# Antibody replacements at the surface of Strongyloidea LAMTOR4

The binder, an antibody Fv, covers a loop near the target's N-terminus, the face of the neighbouring strands and the C-terminal tail. This surface mixes aromatic and aliphatic side chains with scattered charges. The target is late endosomal/lysosomal adaptor and MAPK and MTOR activator 4 (LAMTOR4) from Strongyloidea. All structures and binding effects described here come from computational prediction, with no laboratory measurement.

Target sequence: MALDANFPFRWQIPDLCGYMVLSDGAILKSGGELSNRENIMPIIEKIMNMANLDVLPNTKFYQITVSYPEHFYAISQSGKYTYIVKRKVHA

Starting design: VH: EVQLVQSGPEVKKPGASIKVSCRASGYTSTDASYTWVRQAPGQGLEWMGWISPQSGNTNSAQKFQGRVTMTTDTSTSTAYMEVRSLRSDDTAVYYCARIEADLLRDTDSFYWGQGTLVTVSS VL: DIVMTQSPLSLPVTLGQPASISCRSSRGLVDSNGYRGLNWFQQRPGQSPRRLIHNASNRDSGVPDRFSGSGSRTDFTLKISRVEAEDVGVYYCMQPFDPSPTFGQGTKVEIK

HC and LC mark the binder's heavy and light chains, each numbered sequentially, and residues without a prefix belong to the target. Each round is compared with the working design, the best one up to that point.

## The loops around F9 and W11

In round 1, HC D102->A/HC D108->P makes predicted binding weaker. Both positions lie in CDR-H3, where HC D108 rests against F9 and HC D102 has no stable contact. The variant cannot be placed reliably on the target. Proline may distort the loop, but the pair does not separate the two effects.

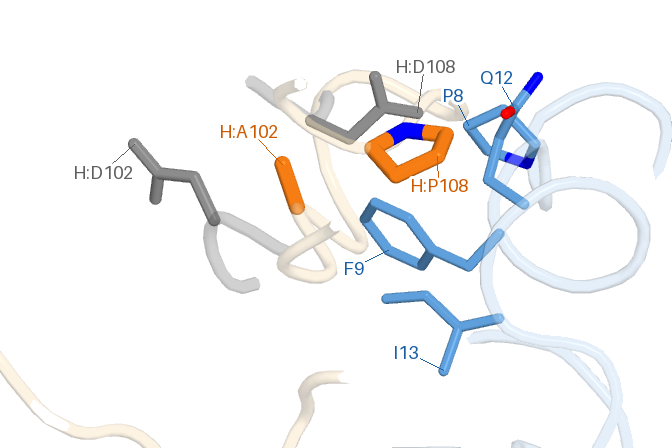
HC D102->A/HC D108->P laid onto the earlier pose near P8, F9, Q12 and I13, with old side chains gray, new ones orange and target residues blue. Each close-up shows one of several predicted models, with close polar atoms joined by dashes; a bond that most other predictions lack is treated as absent in the text.

Predicted binding after round 2, LC P96->A/LC F97->L in CDR-L3, is about unchanged. Both original residues lie against W11. Alanine keeps that contact, leucine loses it, and the pose shifts, separating HC W50 from D15. Neither replacement is kept.

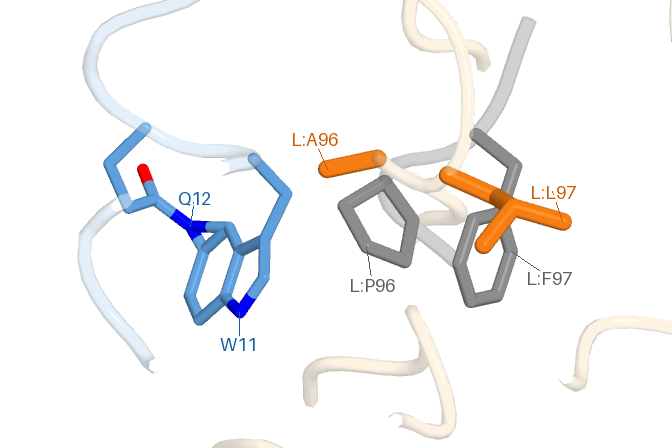
LC P96->A/LC F97->L with target W11 and Q12.

Round 3, LC N33->S/LC Y35->E in CDR-L1, seems not to matter for predicted binding. The original pair hydrogen-bonds to the backbone of L3 and P8, and the tyrosine also covers W11. In the shifted pose, serine has no regular partner and glutamate meets F9. The lost contacts do not explain the level outcome, and the working design stands.

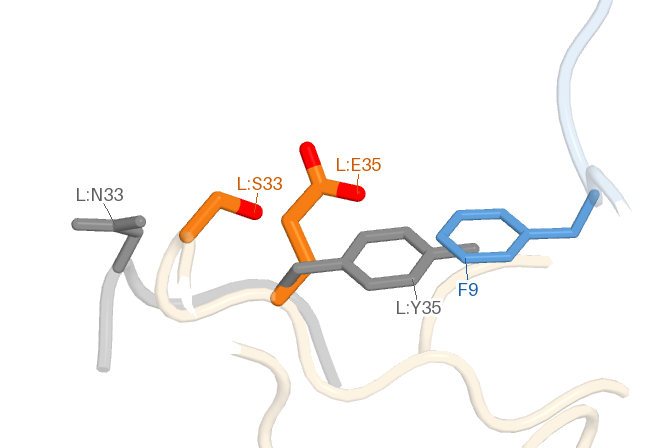
LC N33->S/LC Y35->E near F9, with the old binder laid onto the new pose.

## The rim near R87 and the CDR-L1 edge

In round 4, HC D31->N makes predicted binding stronger and enters the working design. This CDR-H1 aspartate forms a salt bridge with R87, whereas asparagine only brushes I13, V85 and R87. A small neutral amide may be easier to accommodate beside the two hydrophobic residues, outweighing the lost charge pair.

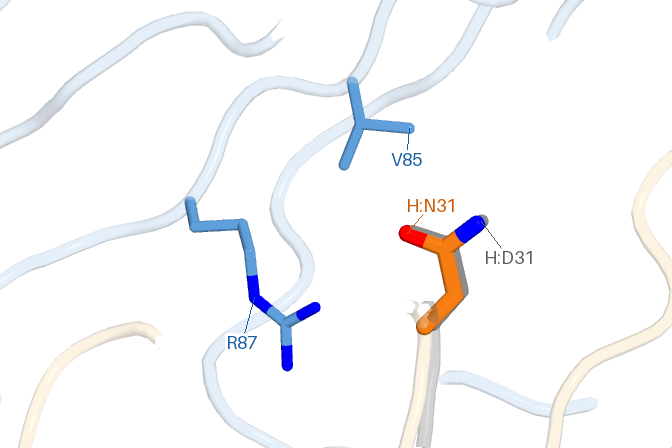
HC D31->N with target V85 and R87.

After round 5, LC S32->L, modelled binding stays much the same. Neither residue holds a lasting contact from this CDR-L1 position, so the added hydrophobic surface apparently goes unused. Elsewhere, the HC T30 backbone loses a hydrogen bond to R87. Serine is retained.

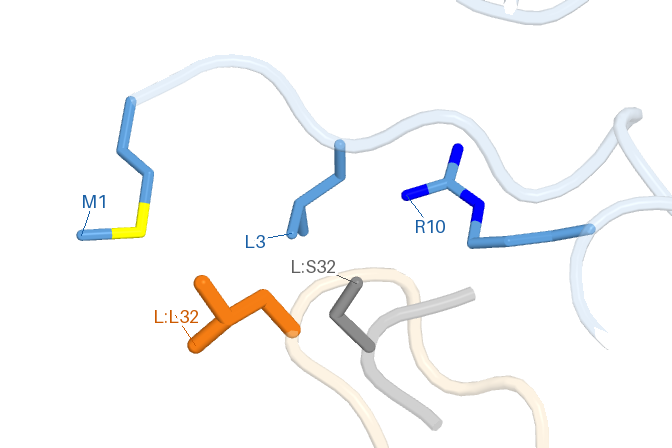
LC S32->L with target M1, L3 and R10.

## The strand face and its borders

Round 6, HC A101->S, appears to hurt predicted binding severely. The CDR-H3 alanine sits against F9, and with serine the model finds no convincing pose. A hydroxyl is probably costly in a close nonpolar contact that offers it no hydrogen-bond partner.

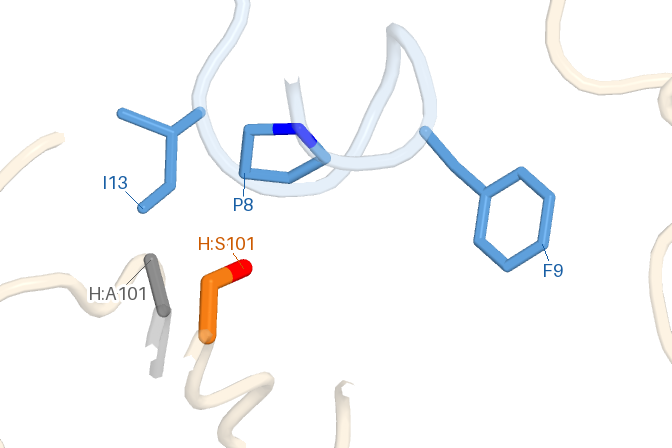
HC A101->S with target P8, F9 and I13.

In round 7, HC N31->F weakens computed binding. Where asparagine makes only light contact, the ring presses onto Y83 and V85. The pose shifts, gaining some contacts but losing those of HC T30 with R87 and HC D108 with F9. The ring may be too bulky for this rim, and asparagine stays.

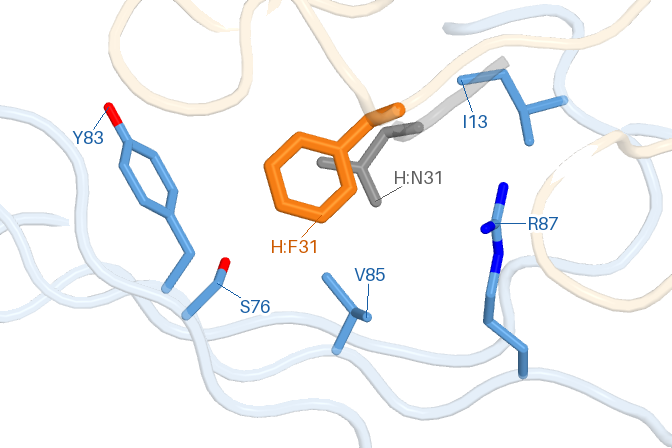
HC N31->F with target I13, Y83, V85 and R87.

Predicted binding is reduced after round 8, HC L103->Q/LC D31->S. The CDR-H3 leucine nestles among F9, Y19 and Y83, while glutamine keeps the tyrosines but trades F9 for W11 in a shifted pose. The CDR-L1 serine removes a like-charge approach to D4. Placing a polar amide among aromatic rings plausibly costs more than that relief returns, although neither replacement is tested alone.

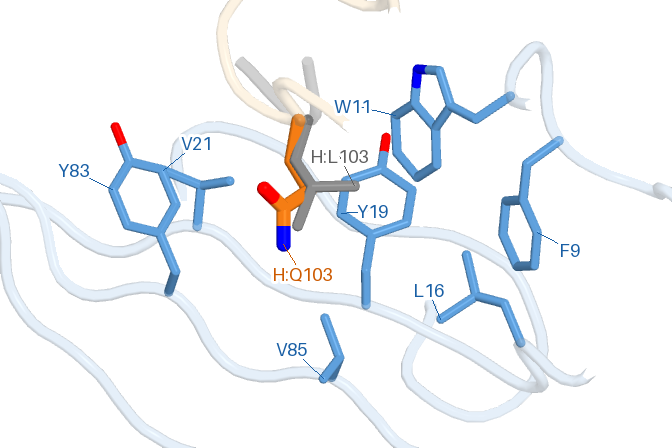
HC L103->Q with target F9, W11, Y19 and Y83.

## The C-terminal tail

Round 9, HC N57->L, seems to help modelled binding and is carried forward. The CDR-H2 asparagine hydrogen-bonds to the backbone of K88 and H90. Leucine gives up those bonds and lies across D15, K88, H90 and A91, while HC W50 loses touch with D15. Broader nonpolar coverage of the tail may be worth more than hydrogen bonds that water can also supply.

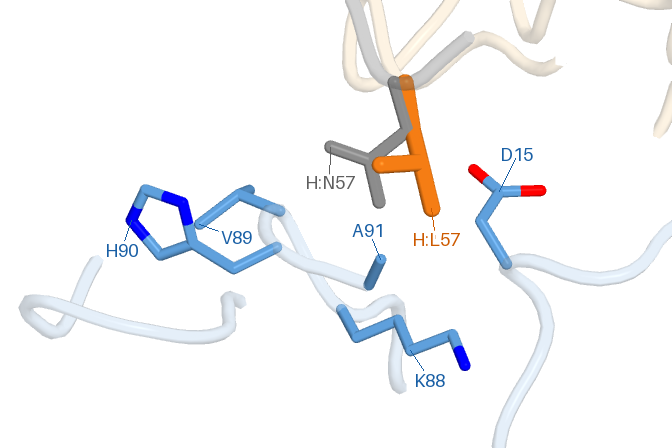
HC N57->L with target D15, K88, H90 and A91.

## CDR-H3 and the light chain along the N-terminal loop

In round 10, HC D106->E/LC P101->R strengthens predicted binding, and both replacements are adopted. The CDR-H3 aspartate hydrogen-bonds to Y19 and forms a salt bridge with K29. The longer glutamate keeps the hydrogen bond and lies along both side chains, without the salt bridge. In CDR-L3, arginine reaches the W11 backbone with a hydrogen bond, where proline had no stable contact. Extra reach could help at either site, so the credit stays with the pair.

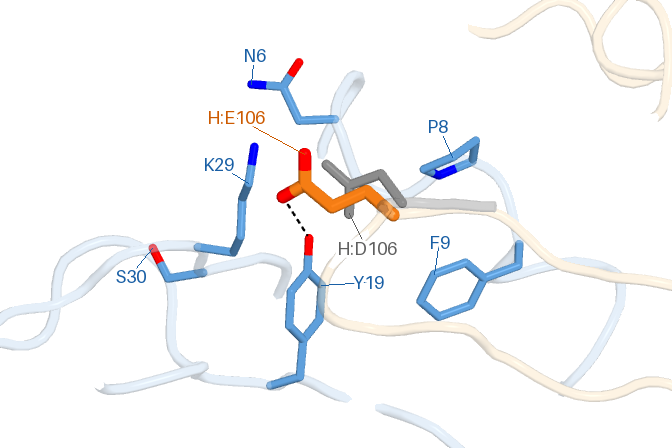
HC D106->E with target N6, P8, Y19 and K29.

Computed binding falls sharply after round 11, HC E100->V. The glutamate only grazes I13, yet the valine variant has no dependable pose. Target contacts do not account for this, and the glutamate may instead support the shape of CDR-H3.

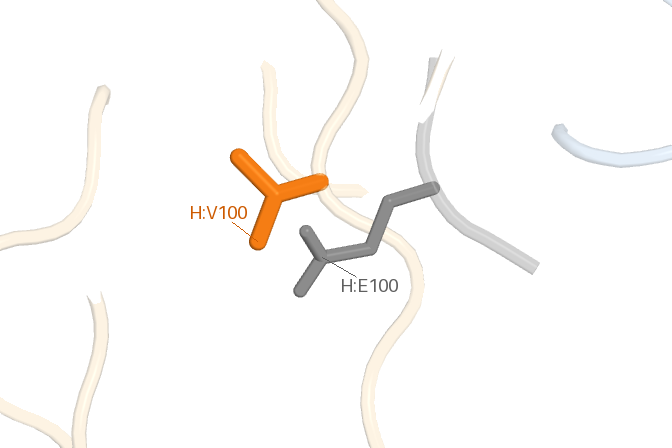
HC E100->V, with no target residue close enough to be drawn.

Round 12, LC S32->M, appears very damaging to predicted binding. Serine now makes marginal contact with L3, and the methionine variant cannot be positioned with confidence. Leucine was tolerated here in an earlier working design, so size or hydrophobicity alone is a poor explanation, and the cause remains unclear.

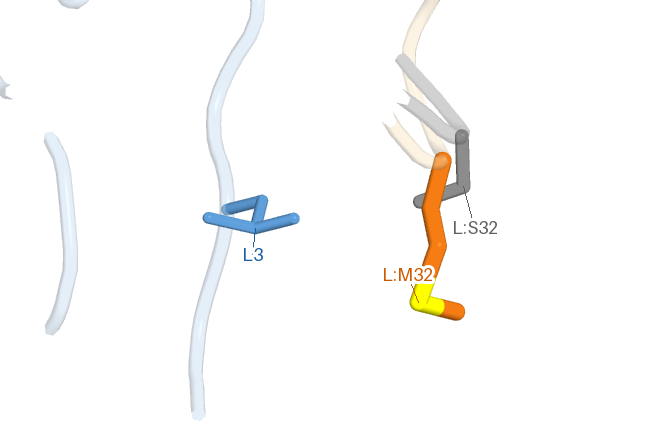
LC S32->M laid onto the earlier pose near target L3.

In round 13, LC P96->L makes predicted binding stronger and joins the working design. Proline contacts W11, whereas leucine settles against Q12. Nearby, LC Y35 gains contact with F7 and a hydrogen bond to its backbone, and HC E106 meets P8, although HC S33 lets go of Q12 and I13. The larger side chain may seat the target's loop more favorably between the two chains.

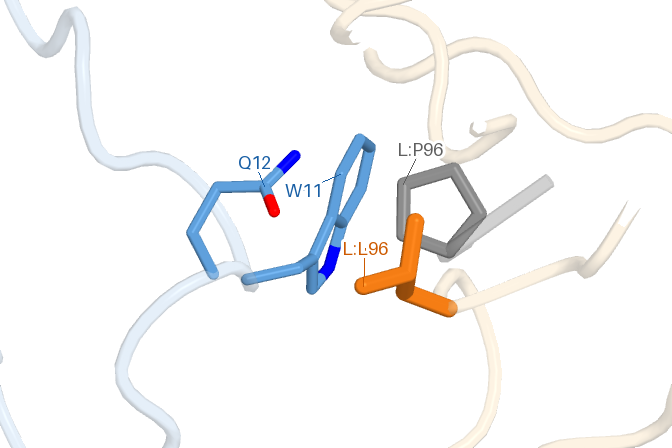
LC P96->L with target W11 and Q12.

Predicted binding drops after round 14, HC L104->F/LC Y35->T. The CDR-H3 leucine covers L28 and Y81, while the phenylalanine keeps Y81, loses L28 and adds a backbone hydrogen bond to K29. Threonine still touches R10 and W11 but lacks the tyrosine's contact with F7 and its hydrogen bonds to the A5 and F7 backbone. Either loss could be responsible.

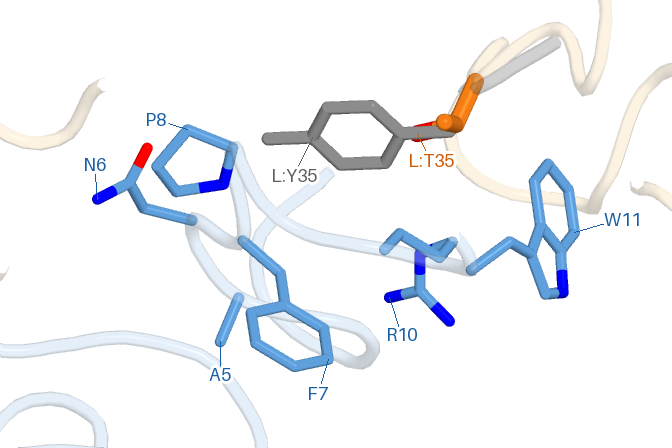
LC Y35->T with target A5, F7, R10 and W11.

## The CDR-H3 aspartates near F9

Round 15, HC D102->W, seems to hurt modelled binding badly. Aspartate makes only slight contact with F9. Tryptophan reaches Q63 instead, while HC E106 loses N6 and P8, and HC S55 loses F72. The new contact apparently fails to offset a disturbed fit elsewhere.

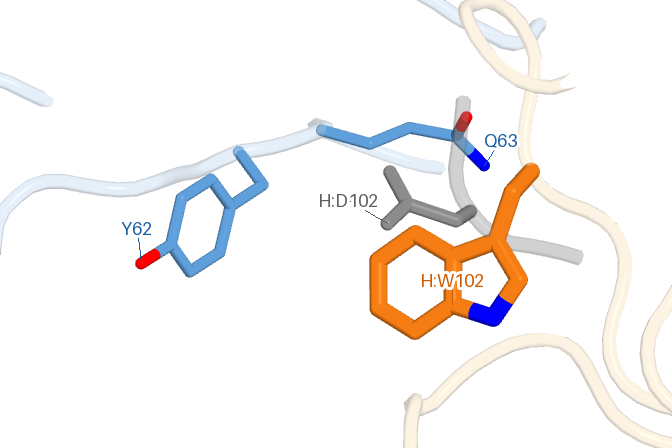
HC D102->W near Y62 and Q63, with the old binder laid onto the new pose.

In round 16, HC D102->E makes predicted binding much weaker. Glutamate skims F9 just as aspartate does, but HC L57 parts from D15 and HC E106 from P8, with some gains elsewhere. Because the charge is preserved, and every variant lacking this aspartate fares worse, its exact geometry may help shape CDR-H3.

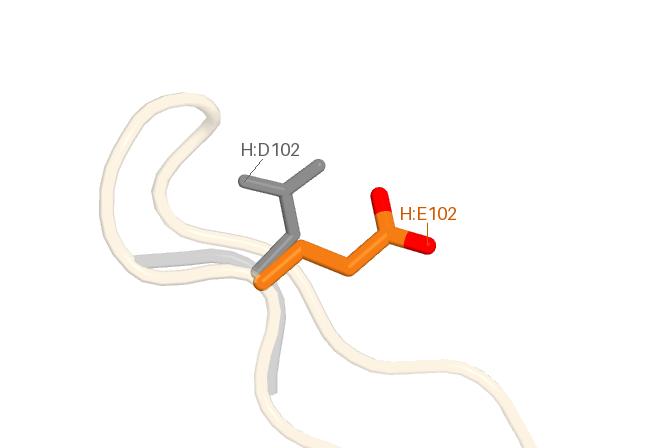
HC D102->E, with no target residue close enough to be drawn.

After round 17, HC D108->N, predicted binding is essentially unchanged. Asparagine keeps the contact with F9 and adds Q12, and HC S33 regains I13. The negative charge therefore looks dispensable here, but with no clear gain the aspartate stays.

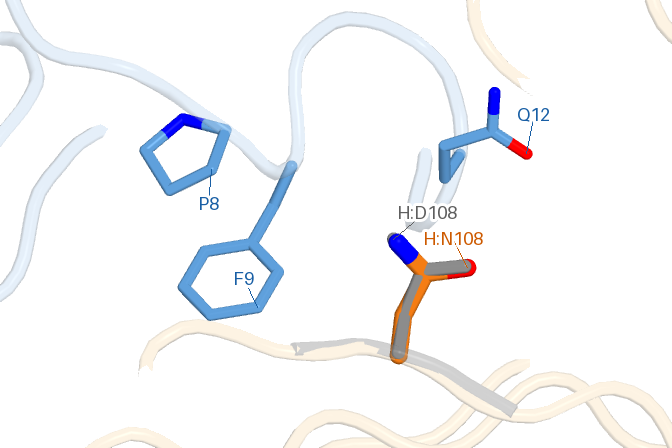
HC D108->N with target P8, F9 and Q12.

## The resulting interface

The best design is the one from round 13, carrying HC D31->N/HC N57->L/HC D106->E and LC P96->L/LC P101->R. Its predicted binding is far better than that of the starting design, and its interface is modelled with confidence.

Final design: VH: EVQLVQSGPEVKKPGASIKVSCRASGYTSTNASYTWVRQAPGQGLEWMGWISPQSGLTNSAQKFQGRVTMTTDTSTSTAYMEVRSLRSDDTAVYYCARIEADLLRETDSFYWGQGTLVTVSS VL: DIVMTQSPLSLPVTLGQPASISCRSSRGLVDSNGYRGLNWFQQRPGQSPRRLIHNASNRDSGVPDRFSGSGSRTDFTLKISRVEAEDVGVYYCMQLFDPSRTFGQGTKVEIK

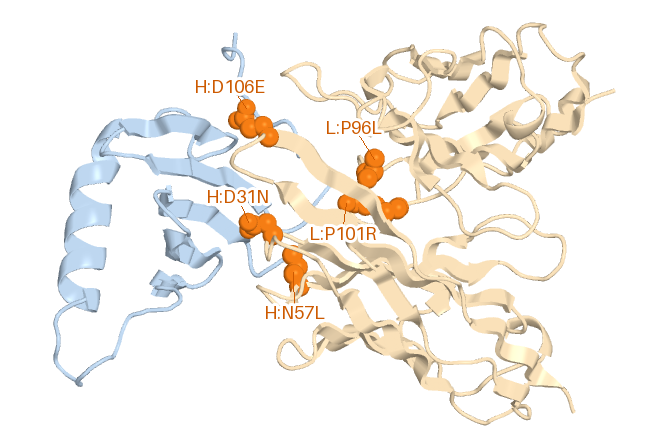
The whole final complex, with the target pale blue, the binder pale orange and the side chains that differ from the start as orange spheres.

The predictions favor nonpolar CDR-H3 side chains on the patch around F9: a small alanine at HC 101 and, on evidence from paired replacements, leucines at HC 103 against Y19 and Y83 and at HC 104 against L28 and Y81. They also favor leucine at HC 57 over the C-terminal tail and at LC 96 against Q12.

Polar side chains complete the modelled interface. A neutral amide suits HC 31, which hydrogen-bonds to R87 in the final design, and HC S52 and HC S55 hydrogen-bond to D15. HC E106 at Y19 and LC R101 at the W11 backbone are favored as a pair. LC Y35 and LC F97 both cover W11, although earlier variants lacking them show little predicted change.

The predictions argue against a hydroxyl at HC 101, an aromatic ring at HC 31 and methionine at LC 32. They also favor leaving HC E100 and HC D102 in place, since both scarcely touch the target, yet every single replacement tried there brings a large predicted loss.